# Side-chain substitutions in a minibinder against a DhaL domain-containing protein

The surface that this binder covers is built mostly from helices, with nonpolar side chains bordered by charged residues and a short loop. It belongs to a DhaL domain-containing protein from an unclassified Methylobacterium, and the sequence shown may be one domain of that protein.

Target sequence: MTPDMKRLCEAAFSACERRSLLADPEDAEAIVRAMLKELREPSEAMRAAGQAGQRAFDVMPGAGSGYLSSEPYTFAAIIDYVLTEPT

The binder has 65 residues and lays two helices across this surface.

Starting sequence: SRRERIRKLKVFRKSVRFLMRLYRRKTREAERAGDPDSATTNNALYKLLRQVDKVAKAEIEELEA

Predicted starting complex, target first:
């Protein structure tokens, strides 16, 4: 588990403990907000993954057509990095 | 205590699995609406939540061993 994944899991667990969480959607979304708050301060590795994702998007057929935005793909690249196990 | 931590993790997993269903639904809705930007974002969050649940499951299994 990467340090970034560990940090996200810890934020999610802490949000749950503070809430005594039930299936209430508003309480459950506190978990997502805590994880997103941590993602706002990306590590160097997360930033590098985002830059690589942007570069991959820029060379895709149809890039710049206006149909697709790069931001969702850059976000997905950061998440895919966070999900990767270190070798 | 060990038993208390297991209980808290099981409650946490219920909330995470609820969120997994929510973001999977949001992903499918975006796909049906022809909105690939939203589908990509929601699917990334779904995958993250799935991994959070796997980490919690593994911790429960360690504590129960």
């Amino acid at each position: 588990m990467t340090p970034d994944m560990k940090r996200l899991c810890e934020a999610a667990f802490s949000a749950c403990e503070r809430r005594s969480l039930l299936a209430d959607p508003e309480d459950a979304e506190a978990i997502v907000r805590a994880m997103l708050k941590e993602l706002r301060e990306p590590s160097e590795a997360m930033r590098a993954a985002g830059q690589a994702g942007q570069r991959a998007f820029d060379v895709m057929p149809g890039a710049g057509s206006g149909y697709l935005s790069s931001e969702p793909y850059t976000f997905a690249a950061i998440i895919d990095y966070v999900l990767t196990e270190p070798t | 205590s060990r038993r208390e931590r297991i209980r808290k993790l099981k409650v946490f997993r219920k909330s995470v699995r609820f969120l997994m269903r929510l973001y999977r639904r949001k992903t499918r809705e975006a796909e049906r609406a022809g909105d690939p930007d939203s589908a990509t974002t929601n699917n990334a969050l779904y995958k993250l939540l799935r991994q959070v649940d796997k980490v919690a499951k593994a911790e429960i299994e360690e504590l129960e061993a």

The structures and binding effects described here, however plausible, are computed rather than measured. Each trial modifies the parent, meaning the best design so far, and its substitutions are carried forward only where stated.

## Trial 1: Leu19 to Arg and Glu59 to Asp

Where Leu19 becomes Arg and Glu59 becomes Asp, predicted affinity falls steeply. In the parent, Leu19 of the first helix rests against target Ala28, Ile31 and Val32, while Glu59 has no lasting contact. The variant cannot be placed reliably, probably because a charge suits that nonpolar patch poorly, although neither substitution is isolated.

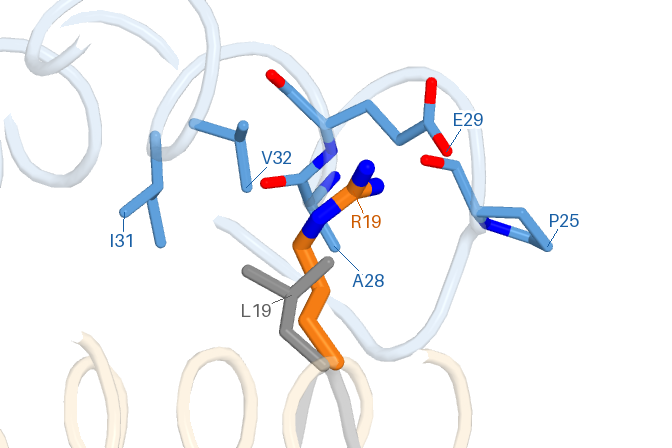
Leu19 to Arg, overlaid on the parent's pose, with the old side chain gray, the new one orange, and target residues including Ala28, Ile31 and Val32 blue. The close-ups each come from a single predicted structure, whose polar contacts are dashed; the discussion ignores those that don't recur across predictions.

## Trial 2: Asp37 to Asn

The Asp37 to Asn variant looks, in the model, like a better binder than the parent. Both side chains, early in the second helix, hydrogen-bond to target Ser69. Asn adds a bond to the backbone of target Tyr67 and touches Leu68, plausibly because its amide can donate hydrogen bonds and a carboxylate cannot. The backbone of binder Gly34 also bonds to target Tyr67. Asn37 is carried forward.

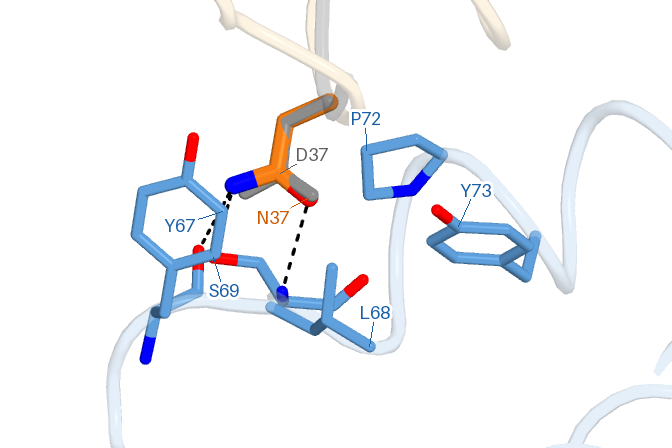
Asp37 to Asn beside target Tyr67, Leu68 and Ser69.

## Trial 3: Phe12 to Leu

The Phe12 to Leu variant is predicted to bind far less avidly than the parent. Phe12, in the first helix, sits among target Ala12, Phe13, Cys16 and Ile31. Leu no longer reaches Ala12, and other contacts loosen, suggesting that this site needs the ring's size and shape as well as nonpolar character.

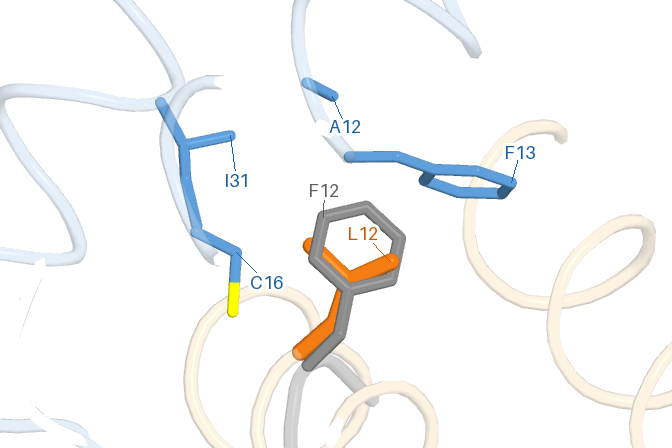
Phe12 to Leu among target Ala12, Phe13, Cys16 and Ile31.

## Trial 4: Thr40 to Val and Thr41 to Trp

Checked computationally, Thr40 to Val with Thr41 to Trp looks like an upgrade. Val40 keeps threonine's contacts with target Pro72 and Tyr73. Thr41 meets only target Phe75, whereas Trp also spans Leu36 and Pro72. The broad indole probably buries more nonpolar surface, though this trial cannot apportion the credit. Both substitutions are kept.

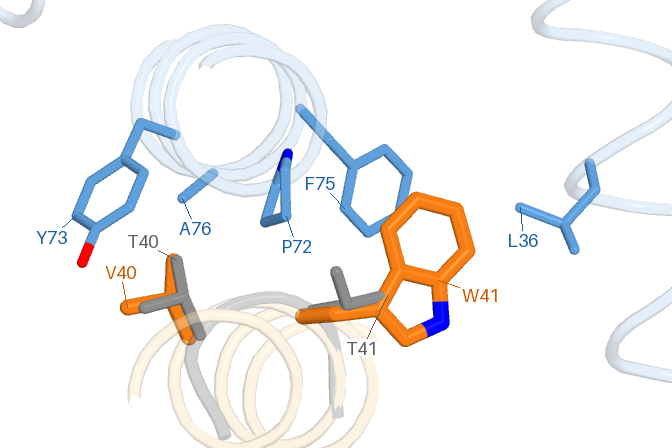
Thr40 to Val and Thr41 to Trp with target Leu36, Pro72, Tyr73 and Phe75.

## Trial 5: Lys26 to Arg

Applied to the parent, Lys26 to Arg is predicted to be neutral for binding. Lys26, late in the first helix, has no stable partner here, while Arg forms a salt bridge with target Glu29. Such a pair may barely repay the cost of displacing water. The parent retains Lys.

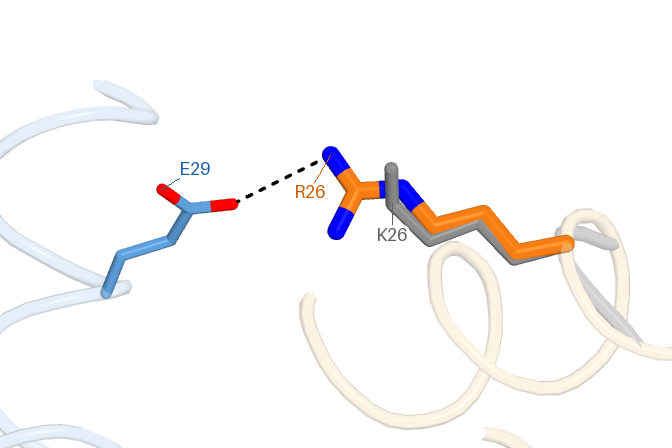
Lys26 to Arg beside target Glu29.

## Trial 6: Lys8 to Pro and Leu48 to Asn

Where Lys8 becomes Pro and Leu48 becomes Asn, computed affinity drops sharply. In the parent, Lys8 pairs with target Glu17, and Leu48 nestles among target Met5, Leu8, Met35 and Ile79. No dependable binding geometry emerges for the variant. Proline may disrupt the first helix, and Asn brings a polar amide to an oily pocket; either could suffice.

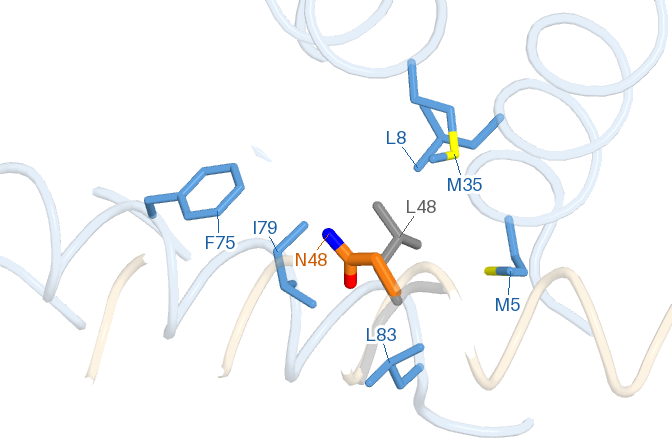
Leu48 to Asn, overlaid on the parent's pose, with target Met5, Leu8, Met35 and Ile79.

## Trial 7: Phe12 to Val and Leu48 to Trp

The variant combining Phe12 to Val and Leu48 to Trp is expected to bind much less avidly than the parent. Val loses target Ala12 and Ile31, Trp exchanges target Met5 for Leu39, and binder Lys8 loses its salt bridge. One site may be underfilled and the other overcrowded.

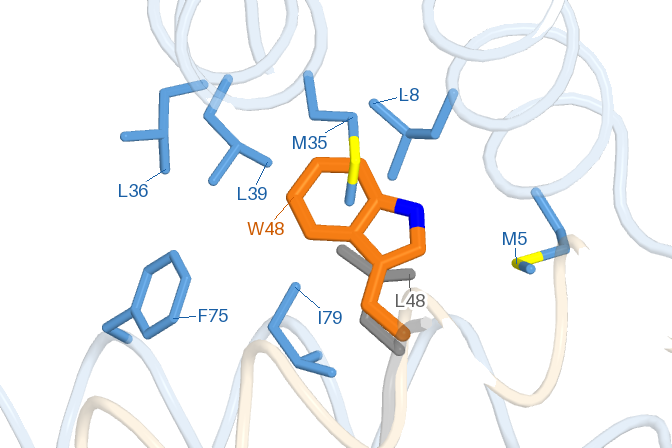
Leu48 to Trp with target Met5, Leu8, Met35, Leu39 and Ile79.

## Trial 8: Lys8 to Arg and Ser15 to Asn

In the calculations, Lys8 to Arg with Ser15 to Asn looks like an improvement. Arg keeps the salt bridge to target Glu17 but gives up Phe13 and Leu21. Ser15 only grazes the target, whereas the longer Asn hydrogen-bonds to target Arg19 and lies against Ile31. Binder Leu22, Tyr23 and Lys26 also engage target Glu29. The gain may reflect this wider polar network, and both substitutions enter the parent with their separate effects unknown.

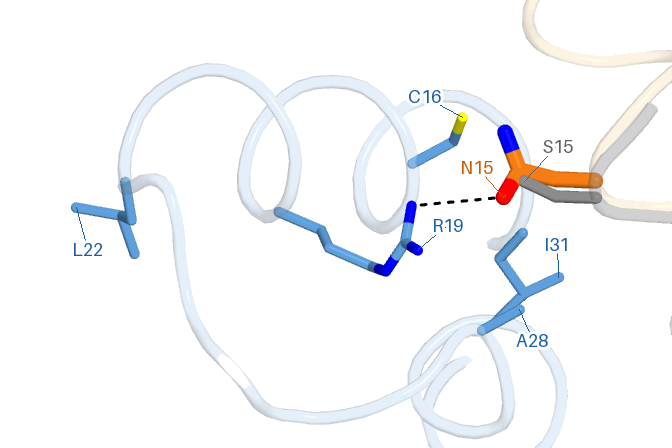
Ser15 to Asn with target Cys16, Arg19 and Ile31.

## Trial 9: Val52 to Ile and Lys54 to Phe

Applied together, Val52 to Ile and Lys54 to Phe disfavor modelled binding. Position 52 trades target Cys9 for Met5 and Met35, and binder Leu49 loses target Val32. Neither Lys nor Phe at 54 holds a contact. The larger Ile may disturb neighboring packing, while the new ring gains no partner.

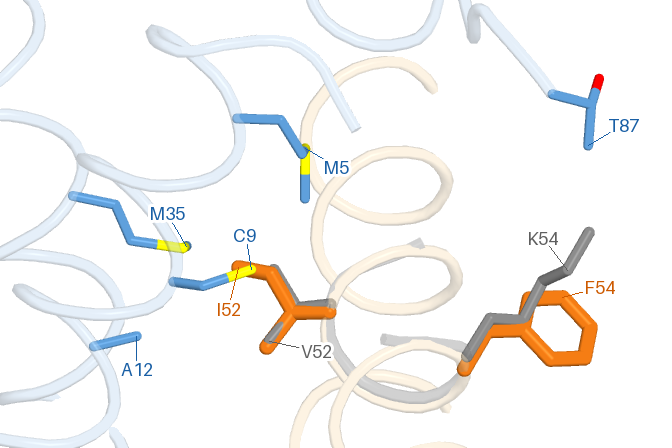
Val52 to Ile and Lys54 to Phe with target Met5, Cys9 and Met35.

## Trial 10: Leu19 to Lys and Gln51 to Leu

Where Leu19 becomes Lys and Gln51 becomes Leu, predicted affinity plunges. The parent's Leu19 covers target Ala28, Glu29, Ile31 and Val32, and its Gln51 touches target Met5 and Leu83. The variant's placement is uncertain. As in trial 1, a charge at binder position 19 is a likely but unisolated cause.

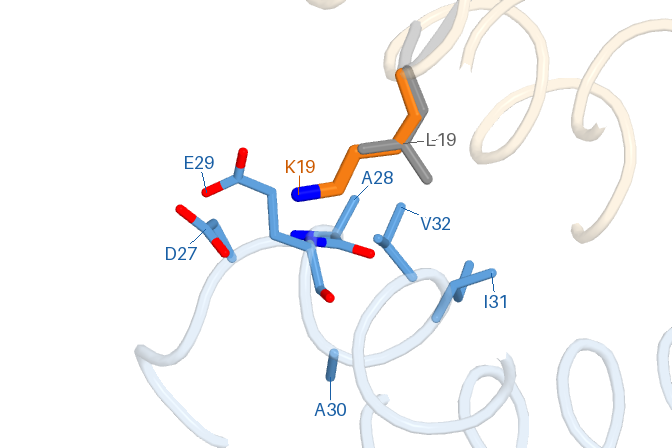
Leu19 to Lys, overlaid on the parent's pose, with target Ala28, Glu29, Ile31 and Val32.

## Trial 11: Lys47 to Met

The Lys47 to Met variant is modelled as a far worse binder than the parent. Lys47, midway along the second helix, forms a salt bridge with target Asp80. Met, of similar length but uncharged, touches target Leu83 instead, and binder Trp41 loses target Leu36. The new nonpolar contact apparently cannot replace the ion pair.

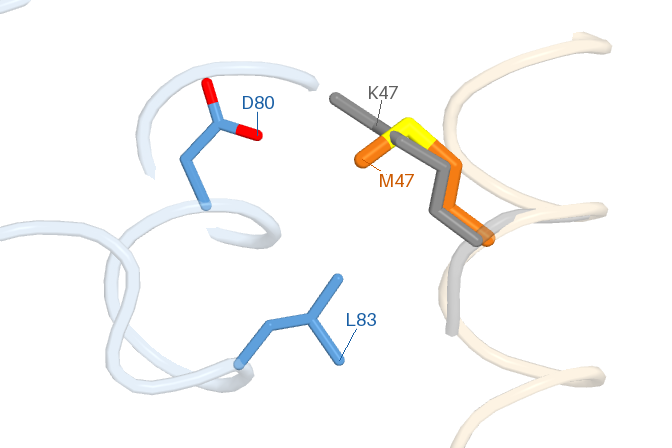
Lys47 to Met with target Asp80 and Leu83.

## Trial 12: Phe12 to Ile and Trp41 to Ser

With Phe12 to Ile and Trp41 to Ser, the design is predicted to bind far less avidly than the parent. Ile loses target Ala12 and Ile31, while Ser loses target Leu36 and Phe75. Removing an aromatic side chain from each helix probably leaves both sites poorly filled.

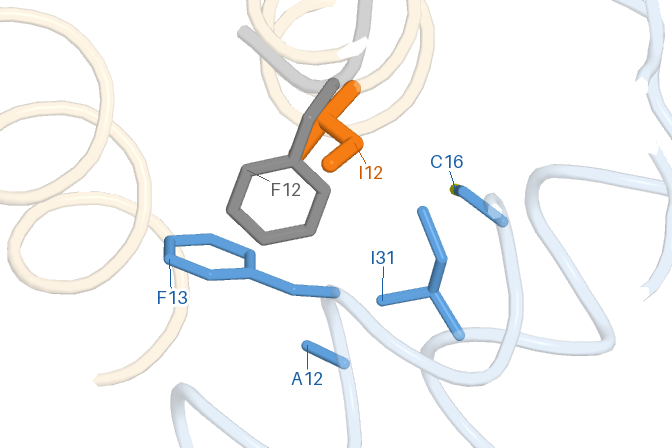
Phe12 to Ile among target Ala12, Phe13, Cys16 and Ile31.

## Trial 13: Asn37 to Gln and Leu49 to Met

Evaluated computationally, Asn37 to Gln with Leu49 to Met looks like a severe downgrade. Gln still bonds to the backbone of target Ser69, but no longer to its side chain or the Tyr67 backbone. Met49 keeps target Met35 and loses Val32. Glutamine's extra methylene may misplace the amide, though either substitution could be responsible.

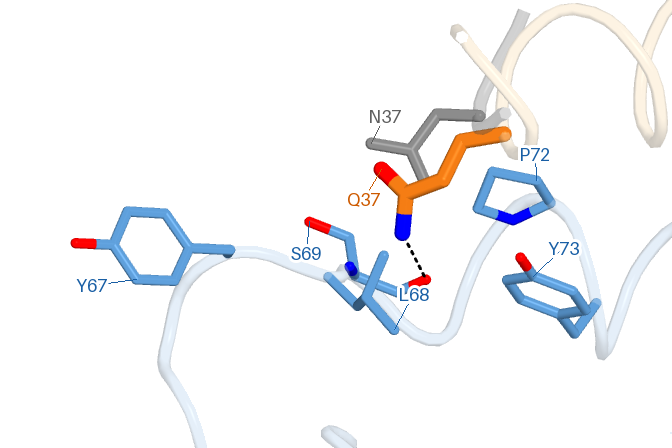
Asn37 to Gln with target Tyr67, Ser69 and Tyr73.

## Trial 14: Arg5 to Ala

Applied to the parent, Arg5 to Ala strongly disfavors predicted binding. Arg5, near the binder's amino terminus, merely brushes target Phe13, and Ala makes no persistent contact. Polar links to target Arg19 and Glu29 disappear farther along the helix, but the local contacts do not explain so large an effect.

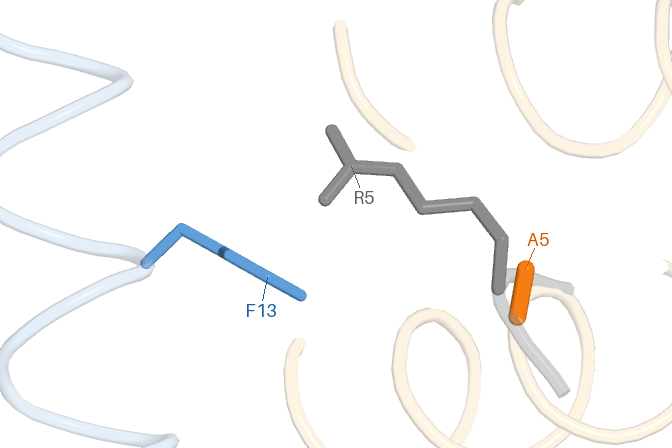
Arg5 to Ala beside target Phe13.

## Trial 15: Leu9 to Phe and Val40 to Ser

Where Leu9 becomes Phe and Val40 becomes Ser, modelled affinity falls greatly. In the parent, Leu9 meets target Phe13, and Val40 meets target Pro72 and Tyr73. The variant has no trustworthy bound arrangement, so crowding by Phe and lost nonpolar packing with Ser remain conjectures.

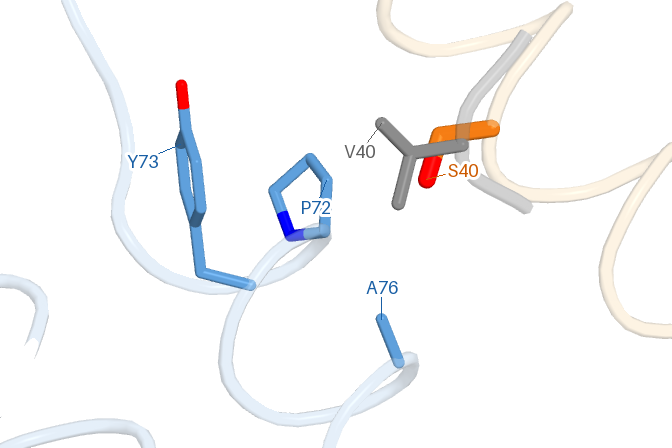
Val40 to Ser, overlaid on the parent's pose, with target Pro72, Tyr73 and Ala76.

## Trial 16: Asn37 to Asp

The Asn37 to Asp variant looks, by prediction, like a worse binder than the parent. Asp retains the bonds to target Ser69 and the packing against Leu68 and Pro72, but loses the bond to the Tyr67 backbone. This reversal of trial 2 supports the inference that a hydrogen-bond donor matters here.

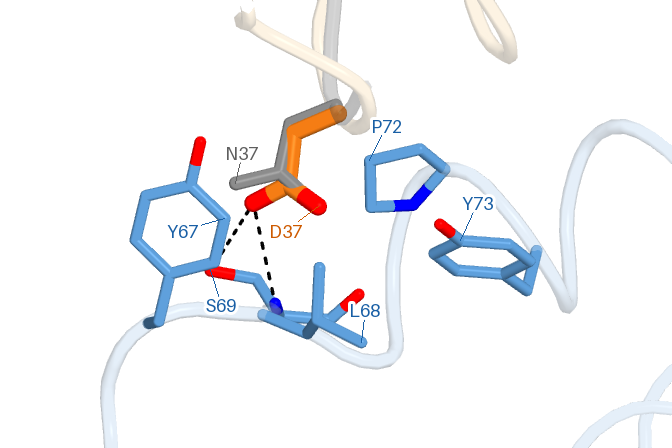
Asn37 to Asp with target Tyr67, Leu68, Ser69 and Pro72.

## Trial 17: Ala44 to Tyr

The Ala44 to Tyr variant is expected to bind far less avidly than the parent. Both side chains face target Phe75, Ala76 and Ile79 from the second helix. Some contacts appear elsewhere, but the first helix loses polar links to target Arg19 and Glu29. The bulky ring may shift the binder where a methyl group allows close approach.

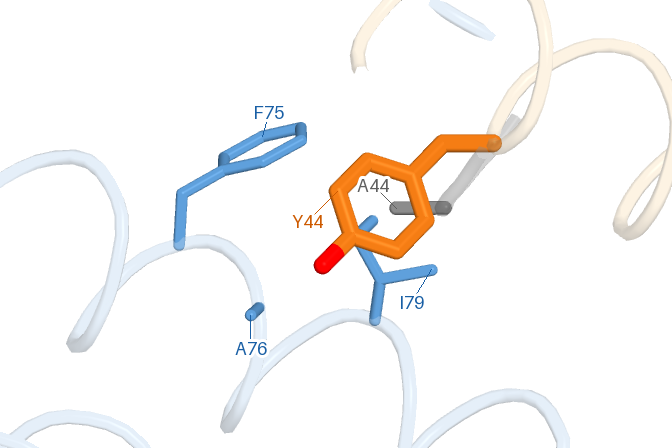
Ala44 to Tyr against target Phe75, Ala76 and Ile79.

## Trial 18: Phe12 to Val and Gln51 to Leu

Checked by computation, Phe12 to Val with Gln51 to Leu looks like a major setback. The binder gives up its ring beside target Phe13 and its amide beside target Met5 and Leu83, and no convincing complex results. Trial 3 makes the lost ring a plausible cause, although Leu51 may contribute.

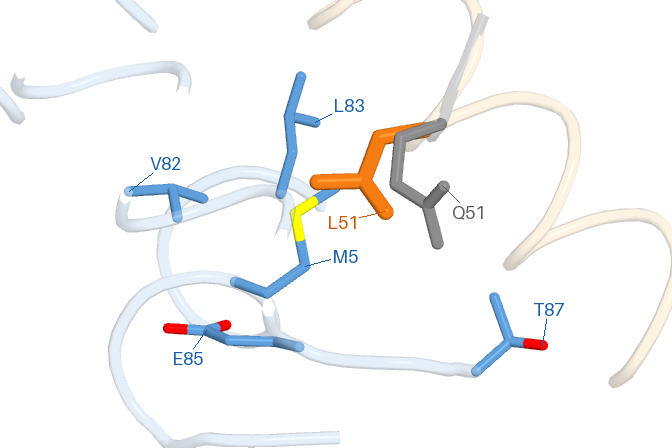
Gln51 to Leu, overlaid on the parent's pose, with target Met5 and Leu83.

## Trial 19: Trp41 to Thr

Applied to the parent, Trp41 to Thr is predicted to weaken binding greatly. Thr keeps target Phe75 but cannot reach Leu36 or Pro72, and hydrogen bonds to target Arg19 and Glu29 also vanish. Because binder Val40 remains, this trial isolates the tryptophan and suggests that it supplies much of the gain in trial 4.

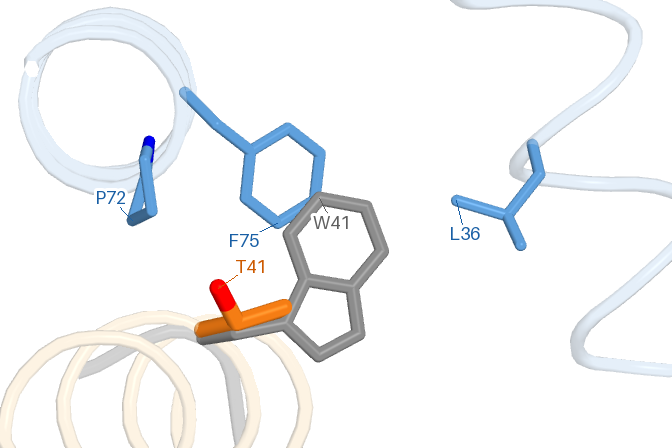
Trp41 to Thr with target Leu36, Pro72 and Phe75.

## The final design

The best design is the product of trial 8, predicted to bind far better than the start and with a confidently modelled interface. It carries Lys8 to Arg, Ser15 to Asn, Asp37 to Asn, Thr40 to Val and Thr41 to Trp.

Final sequence: SRRERIRRLKVFRKNVRFLMRLYRRKTREAERAGDPNSAVWNNALYKLLRQVDKVAKAEIEELEA

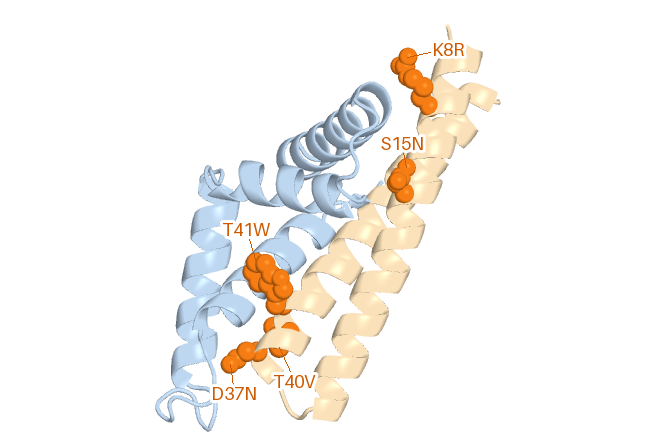
The final complex, with the target pale blue, the binder pale orange, and side chains that differ from the start as orange spheres.

## What this target wants from a binder

The predictions favor a nonpolar core with each side chain sized to its site. The clearest cases are binder Phe12 against target Ala12, Phe13, Cys16 and Ile31; binder Trp41 across target Leu36, Pro72 and Phe75; and the binder's small Ala44 facing target Ala76. Leucines at binder positions 19 and 48 also appear important, though that evidence comes from paired substitutions.

Around this core, the predictions favor precisely placed polar groups: binder Asn37 donating to the backbone of target Tyr67, and binder Lys47 pairing with target Asp80. The binder's Arg8 and Asn15 are favored as a pair, facing target Glu17 and Arg19, and its Arg5 is worth retaining for reasons that remain unclear.

The changes to avoid, by the same predictions, are aliphatic replacements at binder position 12, small residues at 41, bulk at 44 and loss of the charge at 47, and probably also a positive charge at 19 or a polar side chain at 48.